The target is an SMI1/KNR4 family protein from Undibacterium, and the binder is a small helical protein of 93 residues.

Target sequence: MNRQQLMALHPHIVLPPPATPEQLQVLAATLAMELPADLVSLLSVADGVAIQDEEAFLFVTLLYASARIAEETQHFRLWWQREHPAAASIDPGQLLIIADDGAGNYFALHAQPEAASLIVRLDHESGEAELCEGLDIGAFIQEMAASLEE

Starting binder sequence: SRLAARAEELGLSFQEYEFLASEAFRFYIAETRGRDAAREMFGRFEEPEKRRAAARFARELAEMIFEREPELREAPGGSMRQLYEVALEVERR

Co-folded model of the target and the binder:
């Protein structure tokens, strides 16, 4: 997706400048992981995607900026270590927290070396994780934006 | 944006404004967010001066919503009411 396509998703889209290579390197280093190519491609178009409508009091982040991905992913890893030490089947070192829906769900990319990243919905209250079938990161952002136009 | 300009007047960065606005929106649409979530939100601001500024901004956002939807101010156990009350507590420190 390019900036024009992102701007067309909703009347009140806010796009920061593209993430710099240095910002992406800091993100990878902070999380001690190789970033998924699909995430790098999207952040290289815009360092986050948000909807901000002050009149309707609508403030939704469709994609976190790189710095917030780092913060939210580190918080998730610390929370996971405390609450789910080794009983869960999910490796938190393979997840990046990229968005939320404002209703108790966080959305993560599950990094995969030989496949497109998967979207995982994390229920904040239960700690359960569910794969979002058939969605890549671009389709996810489009669906999140479309759900808000109604 | 008027809200972004107001946050800047209070000493908040643009990123801090975006975080606070998005978190307040979560309280606005959520039925079950409570005081613990509000305290966690403000706890992300380590410096007391920044934390008080964040609380003041969040209180002002809640007041804007209450003017538009007065029933939310009076809702028993309502998420926006609890955010507002915690913001007042944090501001007073």
């Amino acid at each position: 997706m390019n900036r024009q396509q992102l701007m067309a998703l909703h009347p009140h889209i806010v796009l920061p400048p593209p993430a710099t290579p240095e910002q992406l390197q800091v993100l990878a280093a902070t999380l001690a992981m190789e970033l998924p190519a699909d995430l790098v491609s999207l952040l290289s178009v815009a360092d986050g995607v948000a909807i901000q409508d002050e009149e309707a009091f609508l403030f939704v982040t469709l994609l976190y900026a790189s710095a917030r991905i780092a913060e939210e992913t580190q918080h998730f890893r610390l929370w996971w270590q405390r609450e789910h030490p080794a009983a869960a089947s999910i490796d938190p070192g393979q997840l990046l927290i990229i968005a939320d829906d404002g209703a108790g769900n966080y959305f993560a990319l599950h990094a995969q070396p030989e496949a497109a990243s998967l979207i995982v919905r994390l229920d904040h209250e239960s700690g359960e994780a569910e794969l979002c079938e058939g969605l890549d990161i671009g389709a996810f952002i489009q669906e999140m934006a479309a759900s808000l136009e109604e | 944006s008027r809200l972004a300009a107001r946050a800047e007047e209070l000493g908040l960065s643009f990123q801090e404004y975006e975080f606070l606005a998005s978190e307040a929106f979560r309280f606005y649409i959520a039925e079950t967010r409570g005081r613990d979530a509000a305290r966690e939100m403000f706890g992300r601001f380590e410096e007391p001066e920044k934390r008080r500024a964040a609380a003041r901004f969040a209180r002002e956002l809640a007041e804007m919503i209450f003017e538009r939807e007065p029933e939310l101010r009076e809702a028993p156990g309502g998420s926006m009411r609890q955010l507002y009350e915690v913001a007042l507590e944090v501001e007073r420190r």

Everything said below about structure, contacts or binding is a structure prediction model's reasonable guess, and none of it has been measured.

The first mutation is Phe25Glu, in the binder's second helix. Predicted binding is weaker, so the starting design remains the running best. Phe25 lies against a stretch of the target made of Phe57, Leu58, Phe59 and Val60. Glu25 keeps only Leu58 and Phe59, and adds a hydrogen bond from its side chain to the backbone of Phe59. Elsewhere, the binder's Arg26 loses its contacts with the target's Tyr106, and Ile29 loses Gly102. The likely reason is that a charged side chain is a poor substitute for an aromatic one against such a hydrophobic surface, even with a hydrogen bond in return.

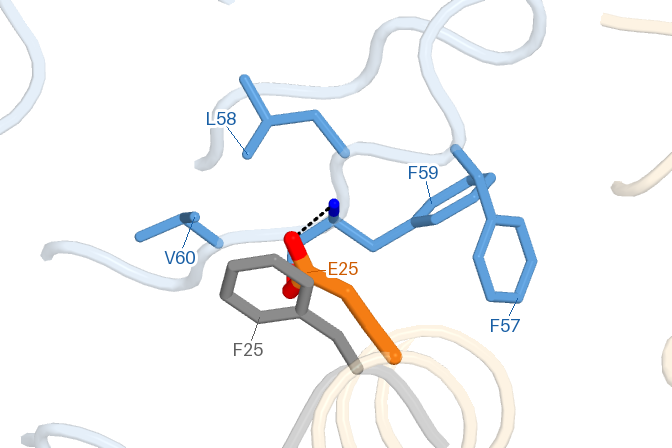
Phe25Glu with the target's Phe57, Leu58, Phe59 and Val60; the old side chain is gray, the new one orange and the target's residues blue. Only one of the repeated predictions is pictured each time, with dashes for its possible hydrogen bonds; the text counts only contacts that most of the models share.

Next comes Leu61Glu, in the binder's fourth helix. Predicted binding is much weaker, and the starting design is kept. Leu61 rests against the target's Phe57, a contact between two hydrophobic side chains. With Glu61 the model no longer settles on a reliable placement of the binder, so there are no new contacts to read. The loss probably comes from putting a negative charge where a greasy side chain had met an aromatic ring.

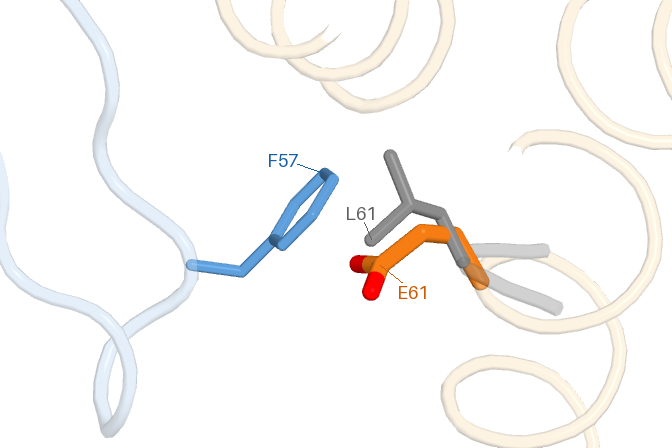
Leu61Glu, laid onto the earlier design's pose, with the target's Phe57.

Ile65Val changes another residue of the fourth helix. Predicted binding is stronger, and this design becomes the running best. Ile65 touches the target's Phe57, and the slightly smaller Val65 still does. The binder's Ala24, on the second helix, now reaches Phe57 as well, while Arg26 gives up Tyr106 and Ile29 gives up Gly102. One reading is that a smaller side chain at 65 lets the two helices share Phe57 more comfortably, though the contacts lost elsewhere show that the exchange is not all gain.

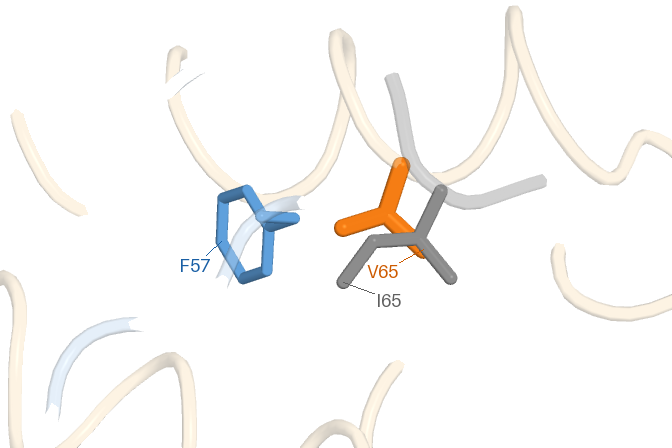
Ile65Val with the target's Phe57.

Arg68Phe is made on the Val65 design, further along the fourth helix. Predicted binding is much weaker, so Val65 stands without it. In the running best Arg68 sits only loosely near the target's Glu55, Ala56 and Phe57. Phe68 keeps no more than a slight touch on Glu55, although the neighboring Met64 of the binder now meets Phe57. The target is acidic here, with Glu54 and Glu55 side by side, so losing a positive charge is a plausible cause.

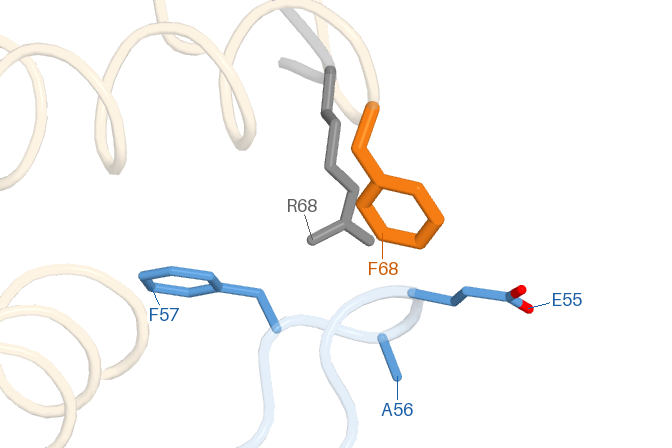
Arg68Phe with the target's Glu55, Ala56 and Phe57.

Leu61Phe returns to position 61, this time with an aromatic side chain. Predicted binding is much weaker, and the mutation is dropped. On paper the contacts grow: Phe61 touches both Phe57 and Phe59 of the target, and the binder's Met64 and Arg68 also come up against Phe57. What disappears is Ala24's contact with Phe57. The larger ring may crowd a space that Leu61 fills well, which would make this a case where more contact does not mean a better fit.

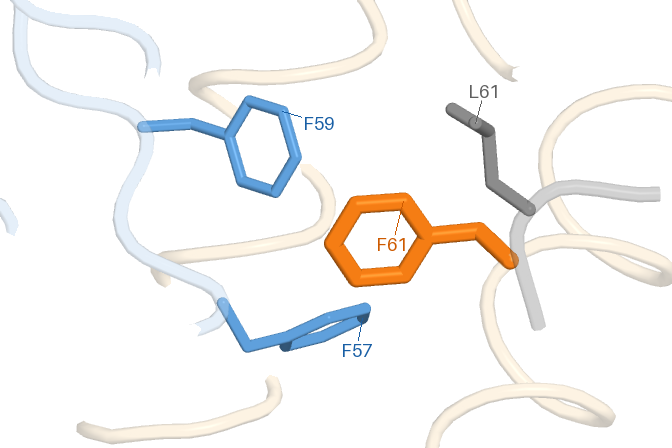
Leu61Phe with the target's Phe57 and Phe59.

Phe25Tyr goes back to position 25 and keeps the aromatic ring while adding a hydroxyl. Predicted binding is stronger, and the design with Tyr25 and Val65 is the new running best. Tyr25 lies against the same target residues as Phe25 did: Phe57, Leu58, Phe59 and Val60. Retaining the ring fits the hydrophobic surface, but the contact pattern is unchanged and does not show where the improvement comes from.

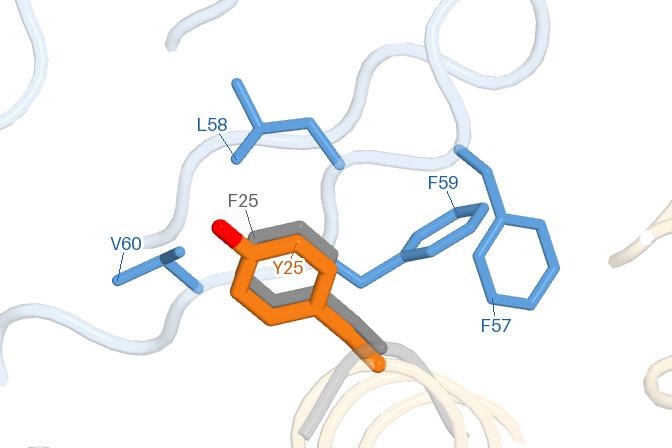
Phe25Tyr with the target's Phe57, Leu58, Phe59 and Val60.

Glu40Asp shortens an acidic side chain in the binder's third helix. Predicted binding is weaker, and Glu40 is retained. Neither Glu40 nor Asp40 has a lasting contact with the target, so the effect cannot be a direct one. The only recorded change is that Ala24, far along the chain in the second helix, no longer touches the target's Phe57. The contacts do not explain how a mutation at 40 would cause that.

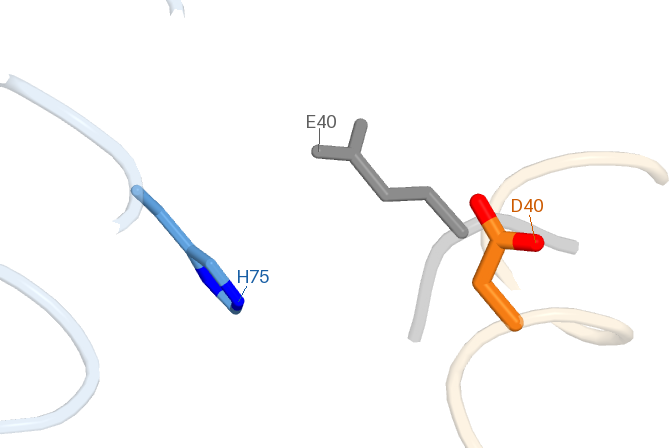
Glu40Asp with the target's His75.

Glu18Asp makes the same kind of change in the second helix, but now at the interface. Predicted binding is essentially unchanged, and the running best keeps Glu18. Glu18 forms a hydrogen bond with the target's Gln52, whereas Asp18 forms one with Thr61 instead. Both side chains carry the same acidic group, and the target offers polar partners on either side, so one hydrogen bond seems to stand in for the other.

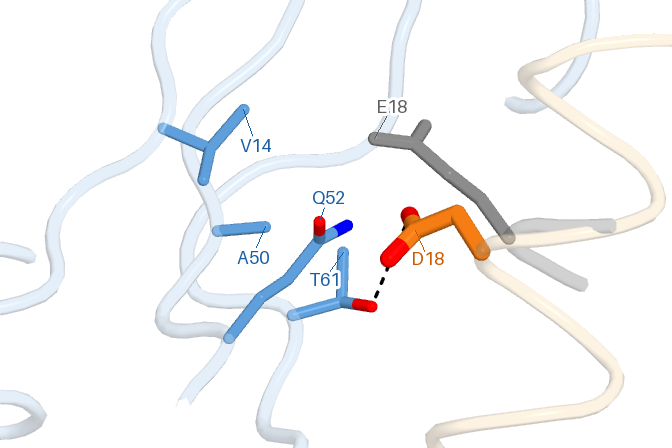
Glu18Asp with the target's Val14, Ala50, Gln52 and Thr61.

Val65His tests a polar ring at position 65. Predicted binding is much weaker, and Val65 stays. His65 still touches the target's Phe57, and the binder's Met64 and Arg68 now do so too. In exchange, Ala24 and Tyr28 of the second helix both lose Phe57. Histidine is bulkier and more polar than valine, and either property could upset the way the two helices share this one aromatic residue.

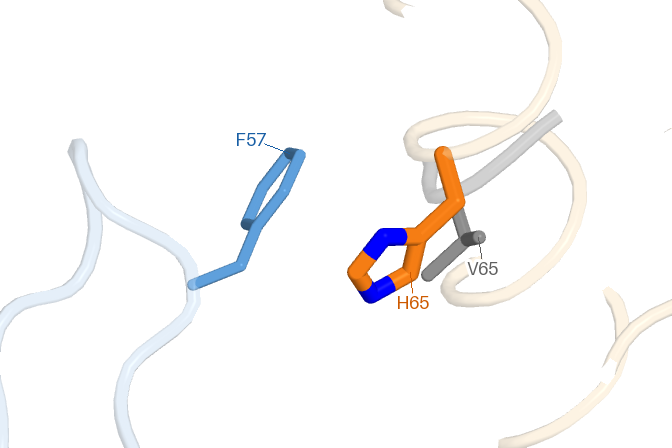
Val65His with the target's Phe57.

Ala24Leu enlarges the small residue that has been sitting against Phe57. Predicted binding is much weaker, and Ala24 is kept. Leucine is more hydrophobic than alanine and might be expected to hold the target's Phe57 better, yet Leu24 ends up with no lasting contact to the target at all. The added bulk probably does not fit where the second helix runs close to the target's surface.

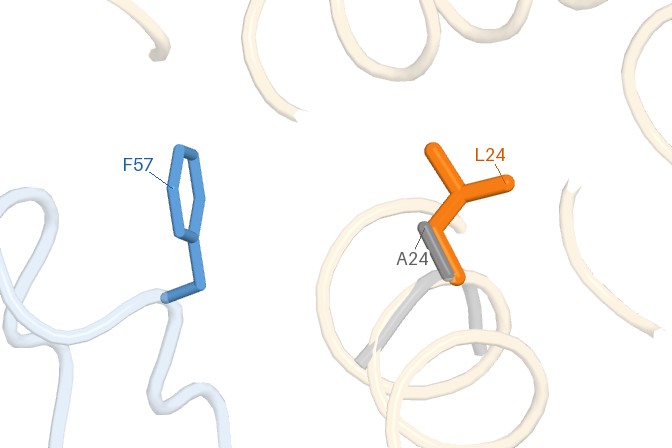
Ala24Leu with the target's Phe57.

Glu40Phe revisits position 40 with a large aromatic side chain. Predicted binding is weaker, and Glu40 again remains. Like Glu40, Phe40 makes no lasting contact with the target, and no other contact is seen to change. The new ring finds nothing to hold on to, but that alone does not account for a loss, so this result is left unexplained.

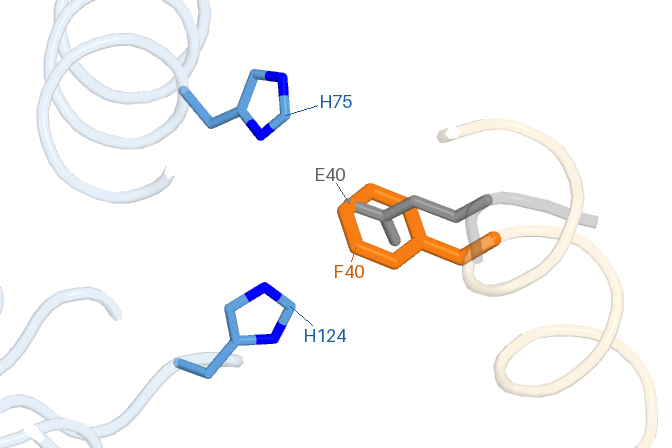
Glu40Phe with the target's His75 and His124.

Ala4Arg places a long, positively charged side chain in the binder's first helix. Predicted binding is about the same, and the running best keeps Ala4. Ala4 only grazes the target's Glu54, and Arg4 does no more. Opposite charges could in principle attract here, but the model shows no salt bridge forming, which is consistent with the lack of effect.

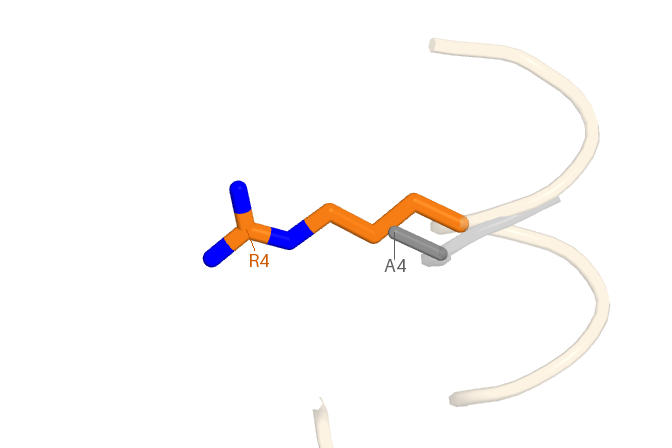
Ala4Arg; no target residue is close enough to be drawn.

Tyr25Glu removes the aromatic ring from position 25 once more, this time from the improved design. Predicted binding is much weaker, and Tyr25 stays. Glu25 still lies against the target's Phe57, Leu58 and Phe59, losing only Val60. The contact list therefore looks nearly intact, but its quality has changed: a charged group now faces hydrophobic side chains, which is the likeliest source of the loss.

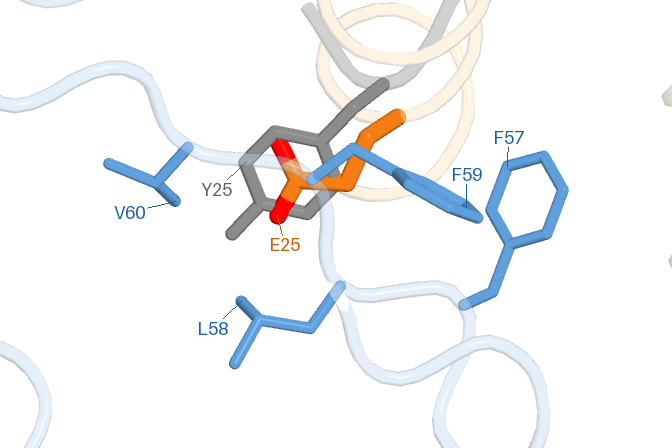
Tyr25Glu with the target's Phe57, Leu58, Phe59 and Val60.

Arg68Trp tries the largest aromatic residue at position 68. Predicted binding is weaker, and Arg68 is kept. In the current running best, the side chain of Arg68 makes a hydrogen bond to the backbone of the target's Glu55 and lies against Ala56. Trp68 covers both Glu55 and Ala56 but loses that hydrogen bond. It also lacks the positive charge that suits this acidic patch, which may be why the extra surface does not compensate.

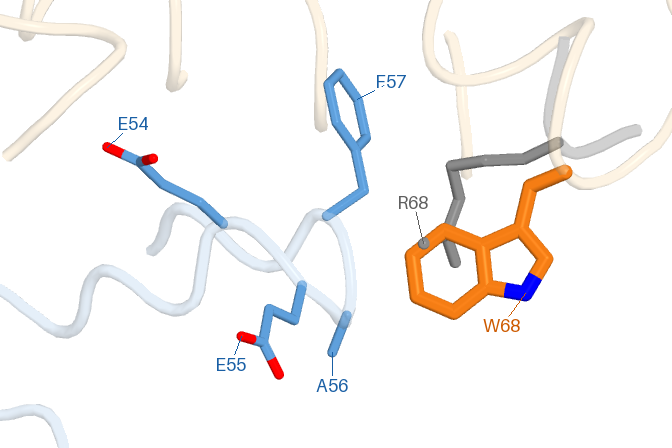
Arg68Trp with the target's Glu54, Glu55, Ala56 and Phe57.

Ser22Thr adds a single methyl group in the second helix while keeping the hydroxyl. Predicted binding is stronger, and the running best now carries Thr22, Tyr25 and Val65. Ser22 sits loosely near the target's Phe59, Thr61 and Arg68. Thr22 forms a hydrogen bond with Thr61, and the binder's Glu18 gains one to the same residue. The binder's Arg44 does come near the target's Arg68, two like charges, but the new polar contacts plausibly outweigh that.

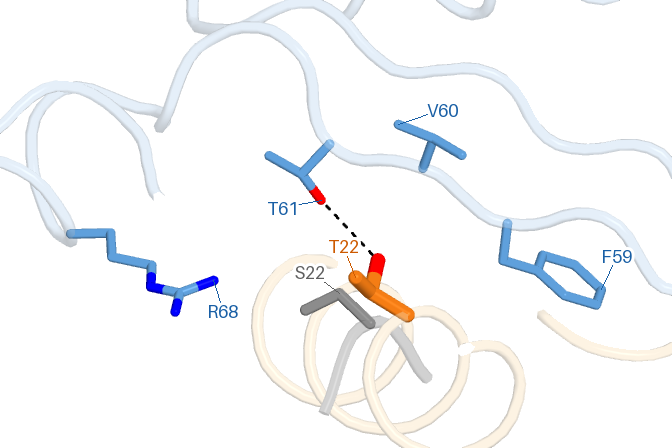
Ser22Thr with the target's Phe59, Val60, Thr61 and Arg68.

Arg26Lys swaps one positive side chain for another in the second helix. Predicted binding is weaker, and Arg26 remains. Arg26 forms a salt bridge with the target's Asp100, makes a side-chain hydrogen bond to that residue's backbone, and lies against Asp101 and Gly102. Lys26 keeps the salt bridge and Gly102 but loses the rest, and it sits near the target's Arg68. The hydrogen bonds from Glu18 and Thr22 to Thr61 vanish too, as does Ala24's contact with Phe57, although Glu23 gains a salt bridge with Arg68. Charge alone seems insufficient here; arginine can form more hydrogen bonds than lysine.

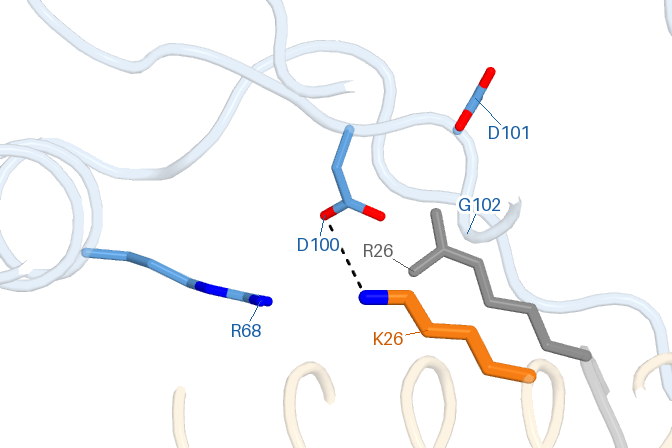
Arg26Lys with the target's Arg68, Asp100, Asp101 and Gly102.

Met64Val shortens a hydrophobic side chain in the fourth helix. Predicted binding is about the same, and the running best keeps Met64. Met64 has only a passing touch on the target's Glu54, while Val64 settles against Phe57. Glu18 also gains contact with Ala50, but the binder's Leu3 loses Phe59. The gains and the loss may simply offset each other.

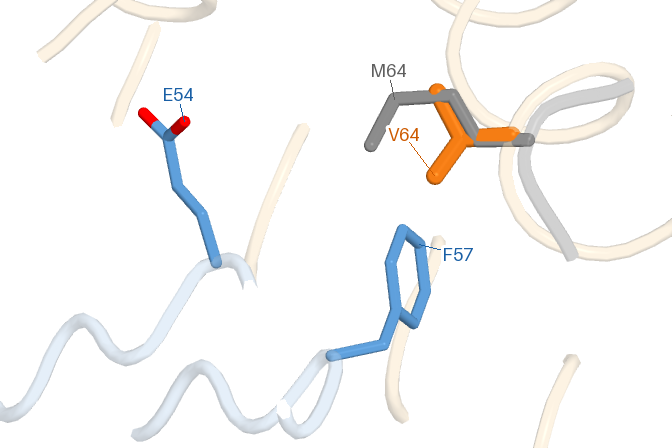
Met64Val with the target's Glu54 and Phe57.

Tyr17Phe removes one hydroxyl near the start of the second helix. Predicted binding is weaker, and Tyr17 is retained. Tyr17 both lies against the target's Gln52 and hydrogen-bonds to it; Phe17 keeps the first contact but cannot make the second. Glu18's hydrogen bond to Thr61 is lost as well. A polar partner such as Gln52 probably favors a side chain that can answer it with a hydrogen bond.

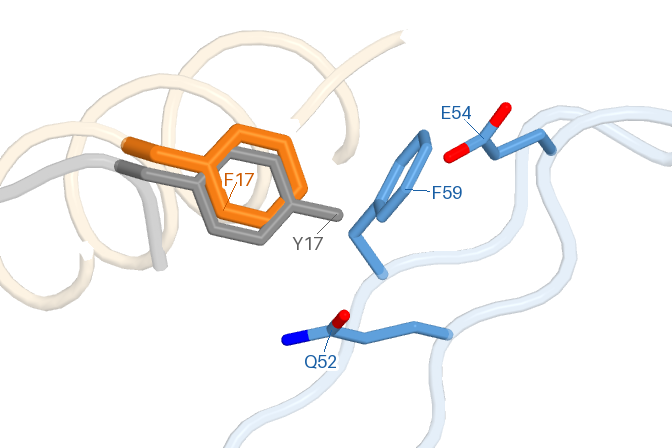
Tyr17Phe with the target's Gln52, Glu54 and Phe59.

The overall best is therefore the design carrying Ser22Thr, Phe25Tyr and Ile65Val, and its predicted binding is far stronger than that of the starting design.

Final binder sequence: SRLAARAEELGLSFQEYEFLATEAYRFYIAETRGRDAAREMFGRFEEPEKRRAAARFARELAEMVFEREPELREAPGGSMRQLYEVALEVERR

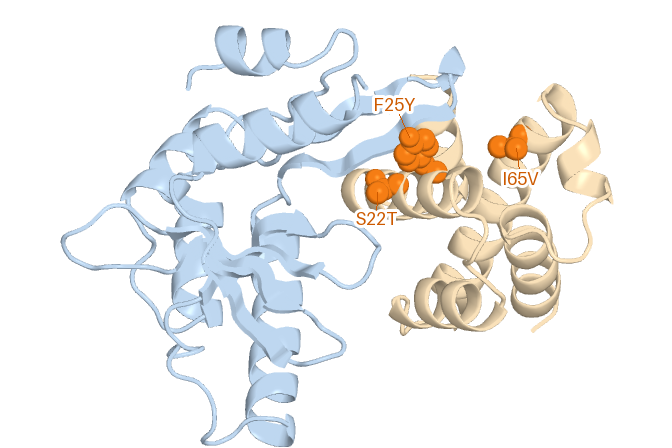
The whole final complex, with the target in pale blue, the binder in pale orange and the side chains that differ from the start as orange spheres.

Taken together, the predictions favor a binder that places two helices around the target's Phe57 and matches the polar and charged groups at its edges. Position 25 wants an aromatic side chain, with tyrosine ahead of phenylalanine, and glutamate fails there in both designs that carry it. Around Phe57 the fit appears tight: leucine at 61 beats both phenylalanine and glutamate, valine at 65 beats isoleucine and histidine, and alanine at 24 beats leucine. Extra bulk or charge in this region is best avoided, even when it seems to add contacts.

At the edges, specific polar groups matter. Arginine is favored at 26, facing Asp100, and at 68, beside Glu55, where neither phenylalanine nor tryptophan replaces it. Tyrosine at 17 suits Gln52, and threonine at 22 suits Thr61. Position 18 accepts either acidic residue, and positions 4 and 64 tolerate the single change tried at each. Glutamate at 40 is worth keeping, though its contacts do not say why.